# Editing a nanobody against a Flavobacteriaceae STAS/SEC14 protein

A helical phenylalanine, ringed by nonpolar binder side chains, stood at the centre of the site on the target, a STAS/SEC14 domain-containing protein from Flavobacteriaceae. The binder was a 124-residue nanobody. All structures and binding effects described here were predicted by computation, not measured.

Target sequence: MPFHTYWEKEGIKWEFFGHVTSEEIGQANALFFNDPRSETSKYQIVHTLRTKSVEWKPVKMVDITFQDVAASLSGLQLKIAYIANQEEIRKKIEKYIEMSRHLNSNWQFRGFTDEIDARKWVNSNATD

Starting nanobody: EVQLVESGGGVVQPGGSLRLSCAASGFTVSSYDMYWYRQAAGIERELIAAILTGGHTIYVDSVKGRFTISRDNSENTMYLQMNSLRAEDTGLYYCARDKEQGKYLILSSDNLSWGQGTLVTVSS

Predicted complex (target, then binder):
Amino acid sequence: MPFHTYWEKEGIKWEFFGHVTSEEIGQANALFFNDPRSETSKYQIVHTLRTKSVEWKPVKMVDITFQDVAASLSGLQLKIAYIANQEEIRKKIEKYIEMSRHLNSNWQFRGFTDEIDARKWVNSNATD
Amino acid sequence: EVQLVESGGGVVQPGGSLRLSCAASGFTVSSYDMYWYRQAAGIERELIAAILTGGHTIYVDSVKGRFTISRDNSENTMYLQMNSLRAEDTGLYYCARDKEQGKYLILSSDNLSWGQGTLVTVSS
Repeated sequence: MPFHTYWEKEGIKWEFFGHVTSEEIGQANALFFNDPRSETSKYQIVHTLRTKSVEWKPVKMVDITFQDVAASLSGLQLKIAYIANQEEIRKKIEKYIEMSRHLNSNWQFRGFTDEIDARKWVNSNATD
Repeated sequence: EVQLVESGGGVVQPGGSLRLSCAASGFTVSSYDMYWYRQAAGIERELIAAILTGGHTIYVDSVKGRFTISRDNSENTMYLQMNSLRAEDTGLYYCARDKEQGKYLILSSDNLSWGQGTLVTVSS
């Protein structure tokens, strides 16, 4: 299994590990959107520090991006924190972010190298 | 029964225009998110445009500014206006709708109702 899912009070965390396919990223994304807890979520944390590689299929990633953009346009507002330390994985994350913004997503995206800083950022408005 | 029937495909020269139609029955086109996909020979079917129930439209970069997705509720039909056509636009064009309209969109071929496709050939 290429990822573990952790639902939290106001968000979700995925930990991806090993060789991860675009189909598996789509499965993680669908798991979030099929659950009613997504409607009240404020963030997603994407942990990739145990990921060895990501298979990027452009056609599948376009589908995932359209799903996310459609959710953004319907009013769901998320902070997406990426925890990544491998250059190749960061480049793929940046491709997704660029496509999302080009399609007019209003979500916030930010990269980190550790989970502590990611959590400070996703909770920065929630503590007030 | 949900049915989607595409029409309007044909042979056109580069730089030309076509308008594709997706006639719907069994549902109201304005009540569902709807999509255009295309498939070139030997390539996976790819999403190119969406029109959401709220009226928002989304396009991939390769067609943005050239293609316009729209719908007409009185005809219960979705359209794809294709301008400035290029050889790489050649392919089979499908319209699609979600089988189940959830709160959020989930795109997979098993979760979509498809039409039969209409062929667009851009050649001199």

Numbering runs sequentially along each chain, without an antibody scheme. Each step edited the reference, the best design up to that point, and edits were carried forward only where stated.

## Step 1: L52F+Y104V

The L52F+Y104V variant was predicted to be a far worse binder than the reference. In CDR3, Y104 had spanned target F33, E39, A71 and L76; valine kept only F33, adding a backbone hydrogen bond to target N34. Binder L105 and L107 lost interactions with target Q67. In CDR2, F52 added target V69, apparently too little to compensate.

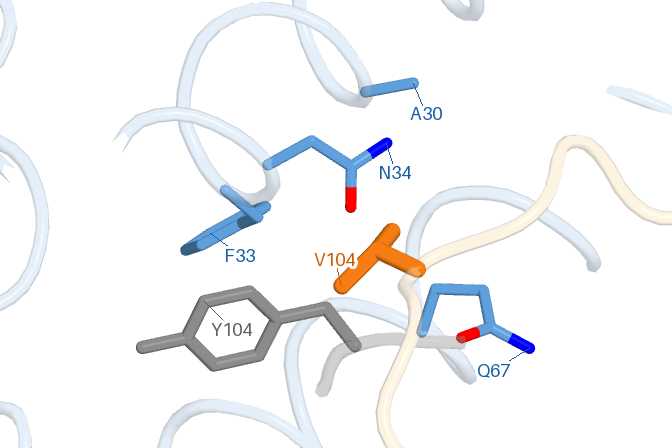
Y104V near target F33, N34 and Q67, with the old binder laid onto the new pose, the old side chain gray, the new one orange and target residues blue. Dashes in these pictures mark polar contacts in a single prediction; the description keeps to bonds found in a majority of the models.

## Step 2: Y59D+Y104R+L105I

With Y59D+Y104R+L105I, computed binding came out weaker than for the reference. Of the tyrosine's partners, R104 retained only target F33. Binder I105 traded the leucine's packing for a backbone hydrogen bond to target Q67, while binder L107 lost its own. Position 59 in CDR2 only grazed the target either way, suggesting that the cost lay in CDR3.

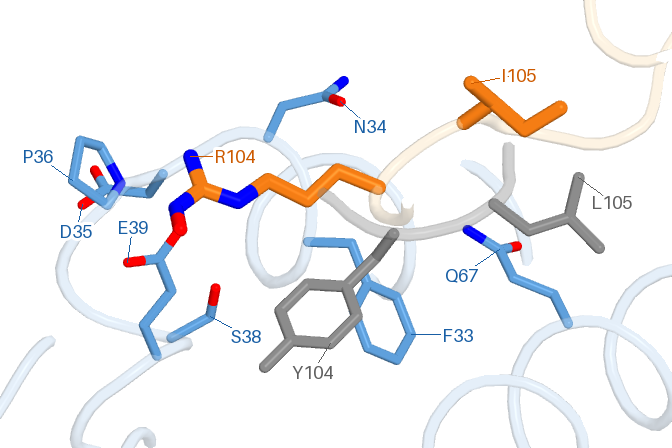
Y104R and L105I with target F33, E39 and Q67.

## Step 3: A50G+I106N

A50G+I106N was a large predicted regression. A50 in CDR2 had rested against target F66, and I106 in CDR3 against target A30 and F33. The variant could not be placed reliably. Both edits reduced nonpolar surface at nonpolar contacts, so either could have been responsible.

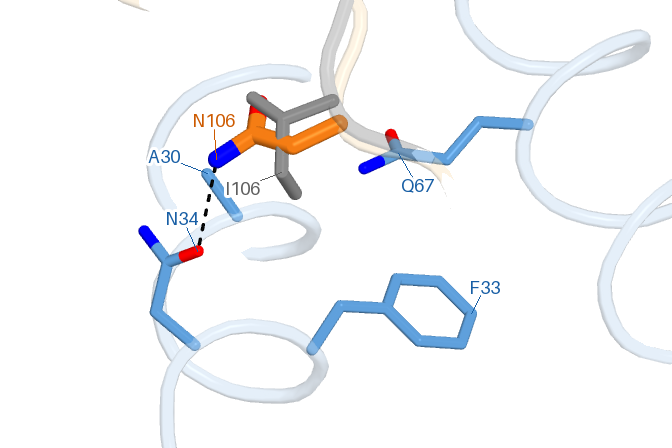
I106N with target A30, F33 and N34.

## Step 4: D33W

For the binder carrying D33W, modelled association was disfavored relative to the reference. The CDR1 aspartate had made no lasting contact. Tryptophan reached target A70, but binder L105 lost its hold on target Q67 and A70. The bulky ring may have competed with that leucine for space.

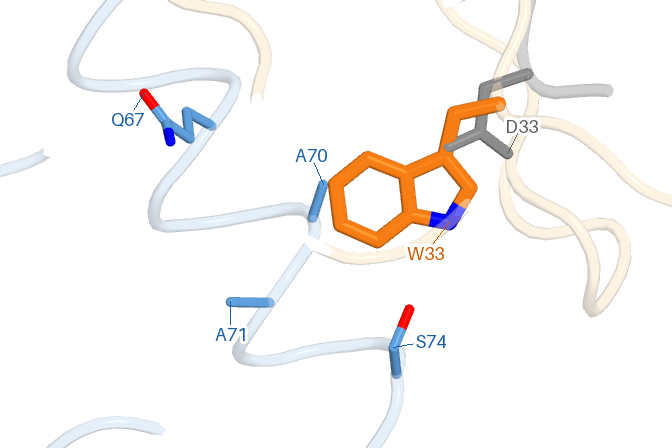
D33W with target Q67, A70 and A71.

## Step 5: I106V+L107Y

The I106V+L107Y variant was expected to bind far less tightly than the reference. Binder L107 had lain against target D63 and Q67, its backbone hydrogen-bonded to the latter. Tyrosine may have been too large there, while valine shortened the side chain facing target A30 and F33. No dependable structure emerged to test either idea.

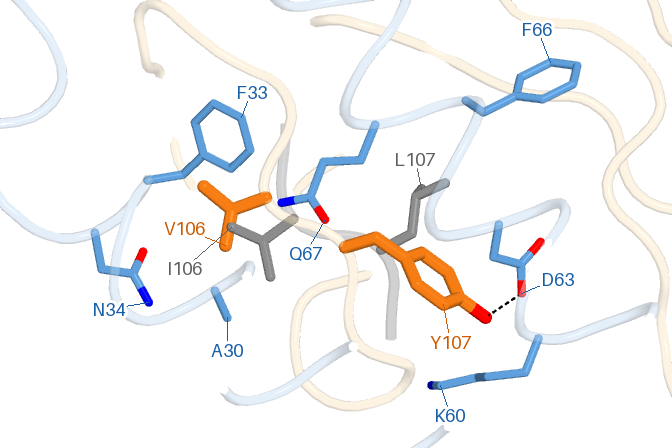
L107Y and I106V with target A30, F33, D63 and Q67.

## Step 6: L52F+Y104R

L52F+Y104R gave a far worse predicted binder than the reference. It enlarged the leucine that had touched target A70 and L73 and replaced the CDR3 tyrosine's ring with a flexible, charged chain. The resulting pose was too uncertain to interpret.

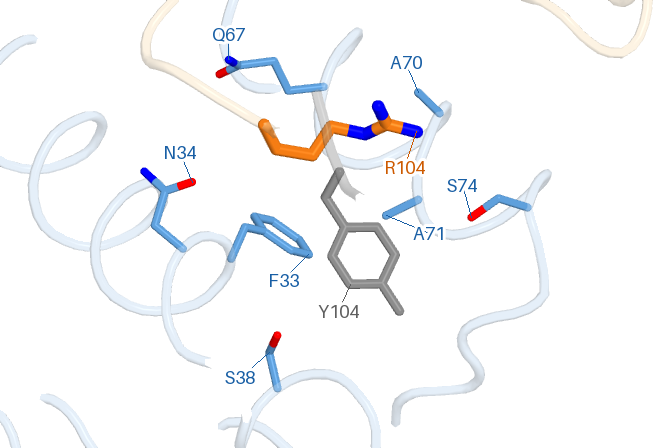
Y104R with target F33, A70 and A71.

## Step 7: Y104R

With Y104R alone, predicted binding came out weaker. Arginine met target A70 and A71 and hydrogen-bonded to S74, but gave up F33, E39 and L76. The backbone bond to target Q67 passed from binder L107 to L105. A new polar contact apparently could not replace the tyrosine's broad packing. The larger loss in step 6 suggested that L52F had added harm there.

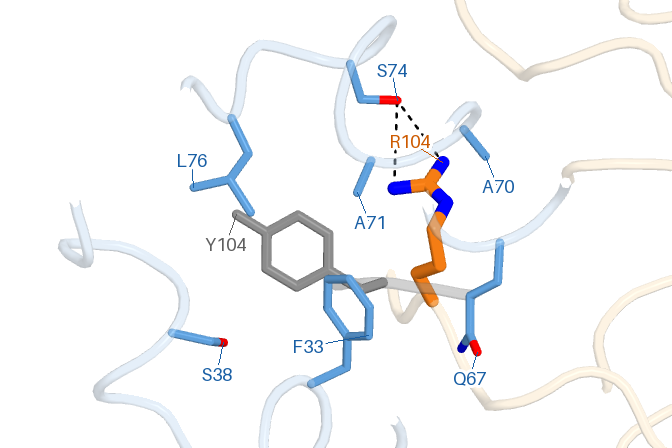
Y104R with target F33, A71, S74 and L76.

## Step 8: H56Y+L105Y

H56Y+L105Y was a large computed regression. H56 in CDR2 had leaned on target L73, and L105 in CDR3 on target Q67 and A70. Larger rings may have crowded this helix, but without a trustworthy pose the cause remained open.

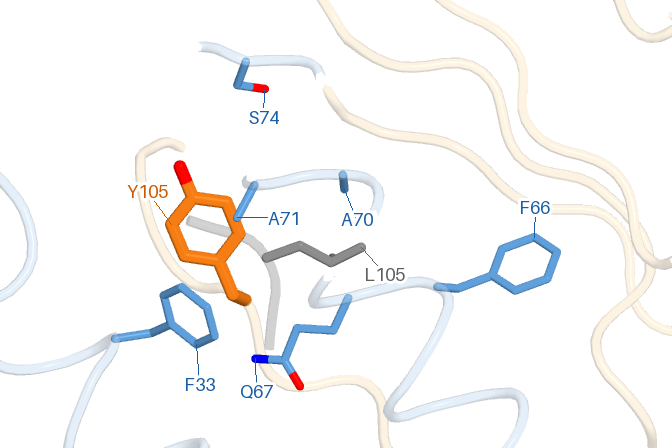
L105Y with target F66, Q67 and A70.

## Step 9: K103E+Y104S

With K103E+Y104S, predicted association was strongly disfavored. Binder K103 had contacted target E39, so glutamate plausibly brought like charges together, while serine removed the neighbouring aromatic ring. The variant had no well-defined placement, and the two effects could not be separated.

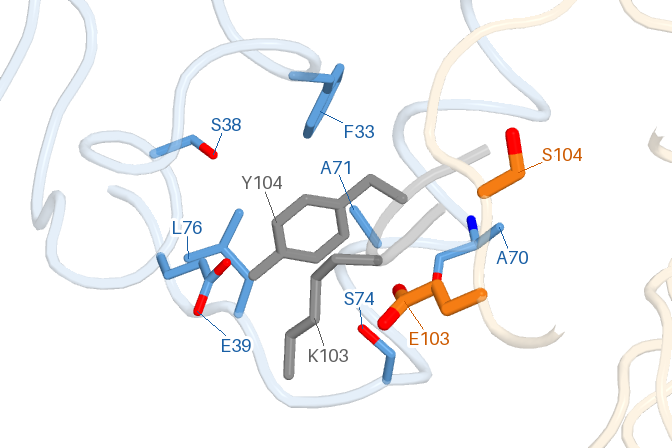
Y104S and K103E near target F33, E39 and L76, with the variant laid onto the earlier design's pose.

## Step 10: L105P+S108Y

The L105P+S108Y variant was predicted to bind more tightly than the reference. In CDR3, S108 had lacked a stable partner, whereas tyrosine lay across target G26, Q27 and A30, where small side chains leave room for a ring. Binder P105 kept target A70 and made a backbone hydrogen bond to Q67.

Elsewhere, framework Y37 gained a hydrogen bond to target D63 and binder L107 reached target F66, although binder Y104 left target E39. Added surface, a stiffer loop or both may have helped. This variant became the reference.

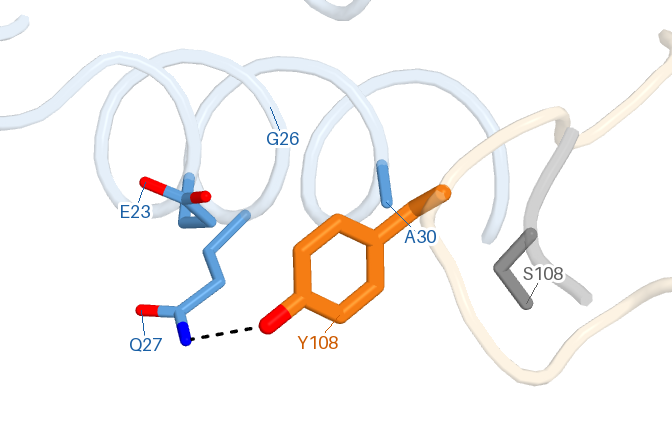
S108Y with target G26, Q27 and A30.

## Step 11: D33W+L107I

D33W+L107I made a better predicted binder, and both edits were kept. Binder I107 preserved the leucine's contacts with target D63, F66 and Q67, binder W33 found no consistent partner, and binder H56 slipped off target L73. These contacts did not explain the gain. D33W had hurt in step 4, so either its new surroundings suited it or L107I outweighed its cost.

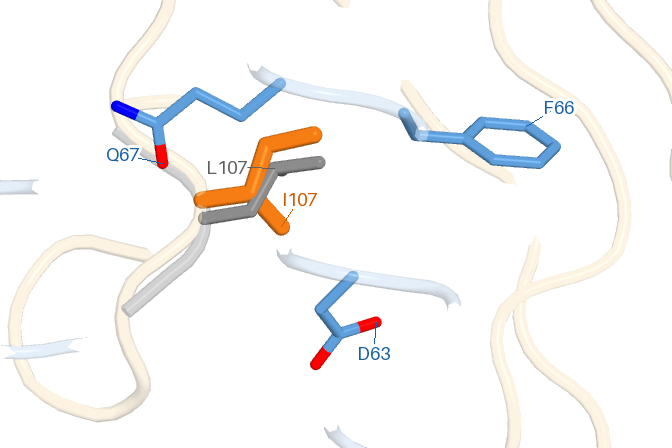
L107I with target D63, F66 and Q67.

## Step 12: I106P

With I106P, modelled binding came out stronger, and the variant became the reference. Isoleucine had touched target A30, F33 and N34; proline held A30 and N34, while binder H56 regained target L73. Because proline restricts the backbone, it may have favored the bound shape of CDR3 despite its smaller size.

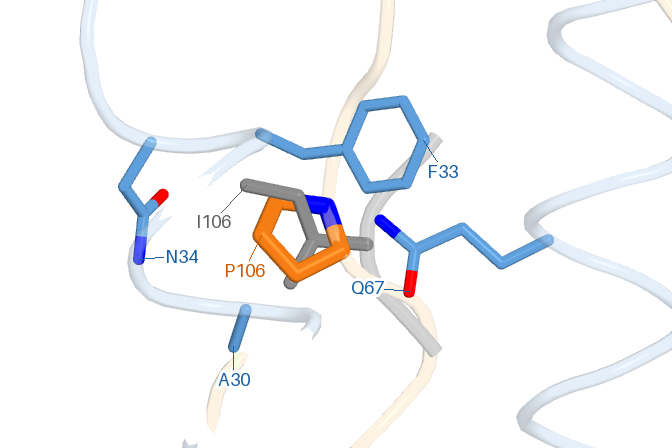
I106P with target A30, F33 and N34.

## Step 13: Y59F+I107V

Y59F+I107V was a predicted regression. Binder position 59 stayed peripheral. The shorter V107 lost target F66, although its backbone bonded to Q67 and binder Y108 gained target I64. Reduced nonpolar bulk at 107 was a plausible cause, but was not isolated.

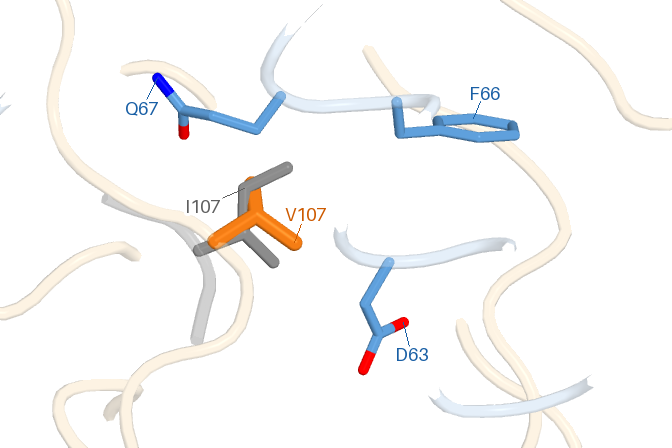
I107V with target D63, F66 and Q67.

## Step 14: L52M+I58L+Y104W

For L52M+I58L+Y104W, computed association was strongly disfavored. In CDR2, M52 and L58 both lost target L73, and L58 also lost target L103. Binder W104 exchanged target E39 for S74 and formed hydrogen bonds to target S38 and, through the backbone, Q67. The eroded hydrophobic patch may have outweighed those bonds, though tryptophan could also have fitted poorly.

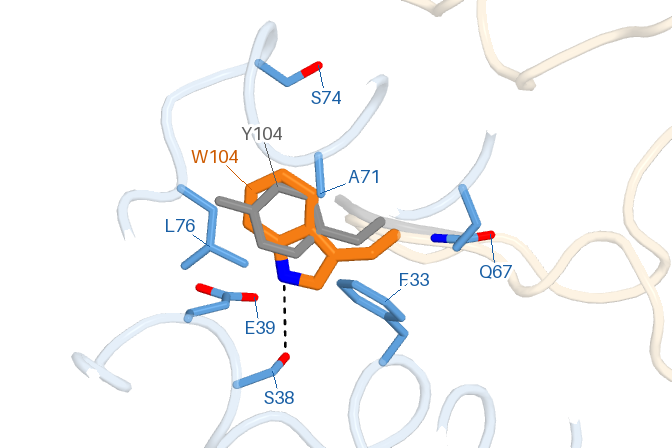
Y104W with target F33, S38, Q67 and S74.

## Step 15: L52F+Y59W+Y104F

The L52F+Y59W+Y104F variant was expected to bind far less tightly. It enlarged two CDR2 side chains and removed the hydroxyl from the ring lying between target F33, E39, A71 and L76. No reliable complex was obtained, so the loss could not be assigned to that hydroxyl.

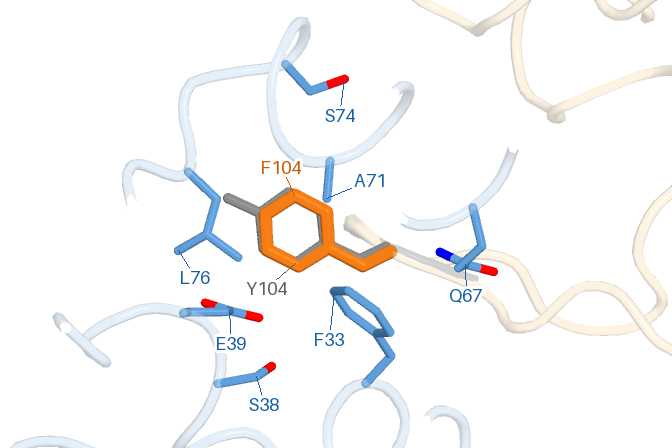
Y104F with target F33, E39, A71 and L76.

## Step 16: W33I+Y59V+P106S

W33I+Y59V+P106S was a worse binder in the prediction. In the reference, W33 now touched target A70, a contact isoleucine did not sustain. Binder S106 left target A30 and N34, and binder V59 remained marginal. Binder P105 gained packing, but contacts with target V59 and E39 disappeared. A looser CDR3 or the missing tryptophan could have accounted for the decline.

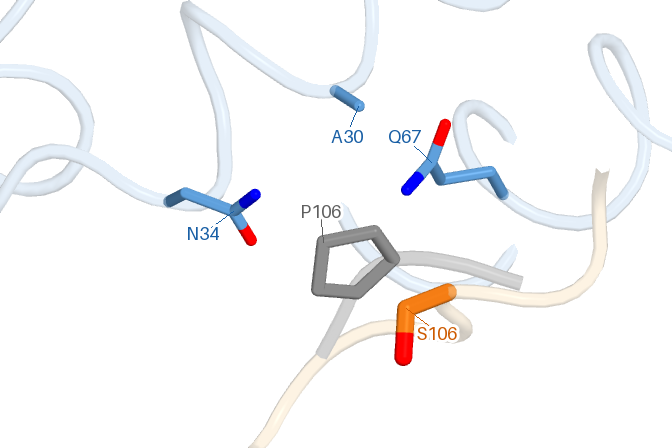
P106S with target A30, N34 and Q67.

## Step 17: A50M+E100N+N111S

A50M+E100N+N111S was a predicted improvement and was retained. In CDR2, methionine kept the alanine's contact with target F66 and extended to A70. Binder W33, Y37 and L47 gained packing against target A71, D63 and V62 respectively, while binder I107 lost target F66. CDR3 positions 100 and 111 had no persistent contact before or after. Better filling beside target F66 was the simplest explanation, although M50 was never tested alone.

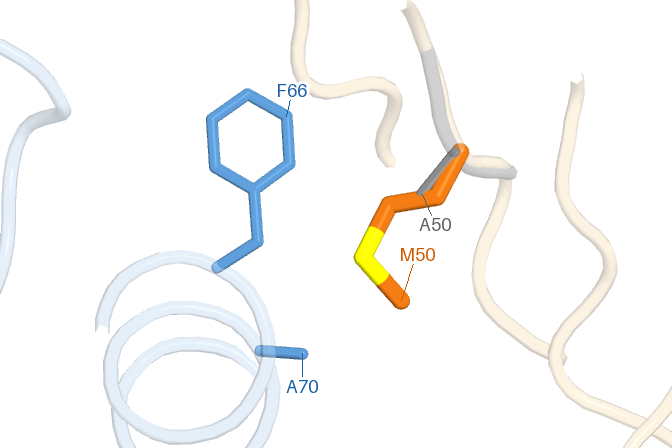
A50M with target F66 and A70.

## The final design: D33W+A50M+E100N+L105P+I106P+L107I+S108Y+N111S

The design from step 17 was the best overall, with a confidently modelled interface and far better predicted binding than the start.

Final nanobody: EVQLVESGGGVVQPGGSLRLSCAASGFTVSSYWMYWYRQAAGIERELIAMILTGGHTIYVDSVKGRFTISRDNSENTMYLQMNSLRAEDTGLYYCARDKNQGKYPPIYSDSLSWGQGTLVTVSS

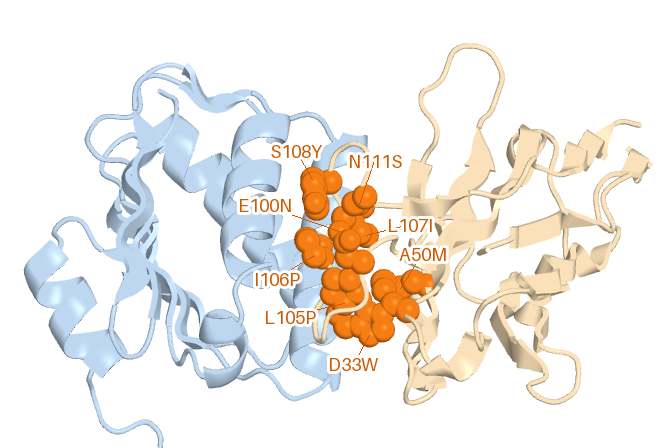
The whole final complex, with the target pale blue, the binder pale orange and side chains that differ from the start as orange spheres.

## What this target wants from a binder

The predictions favored nonpolar cover for the target helix bearing F66, A70 and L73, supplied by binder L47, M50, L52, I58 and V60, with W33 alongside in the later designs. Framework Y37 and D61 added hydrogen bonds to target D63 and H102.

In CDR3, they favored tyrosine at 104, bridging target F33, A71 and L76, followed by prolines at 105 and 106, isoleucine at 107 against target D63 and Q67, and tyrosine at 108 over target A30. Of the retained edits, only I106P improved the prediction as a single change.

The predictions argued against arginine at 104 and, less directly because the edits came in groups, against other replacements of binder Y104 or L52, small polar residues at 106, tyrosine at 105 or 107, and an acidic residue facing target E39.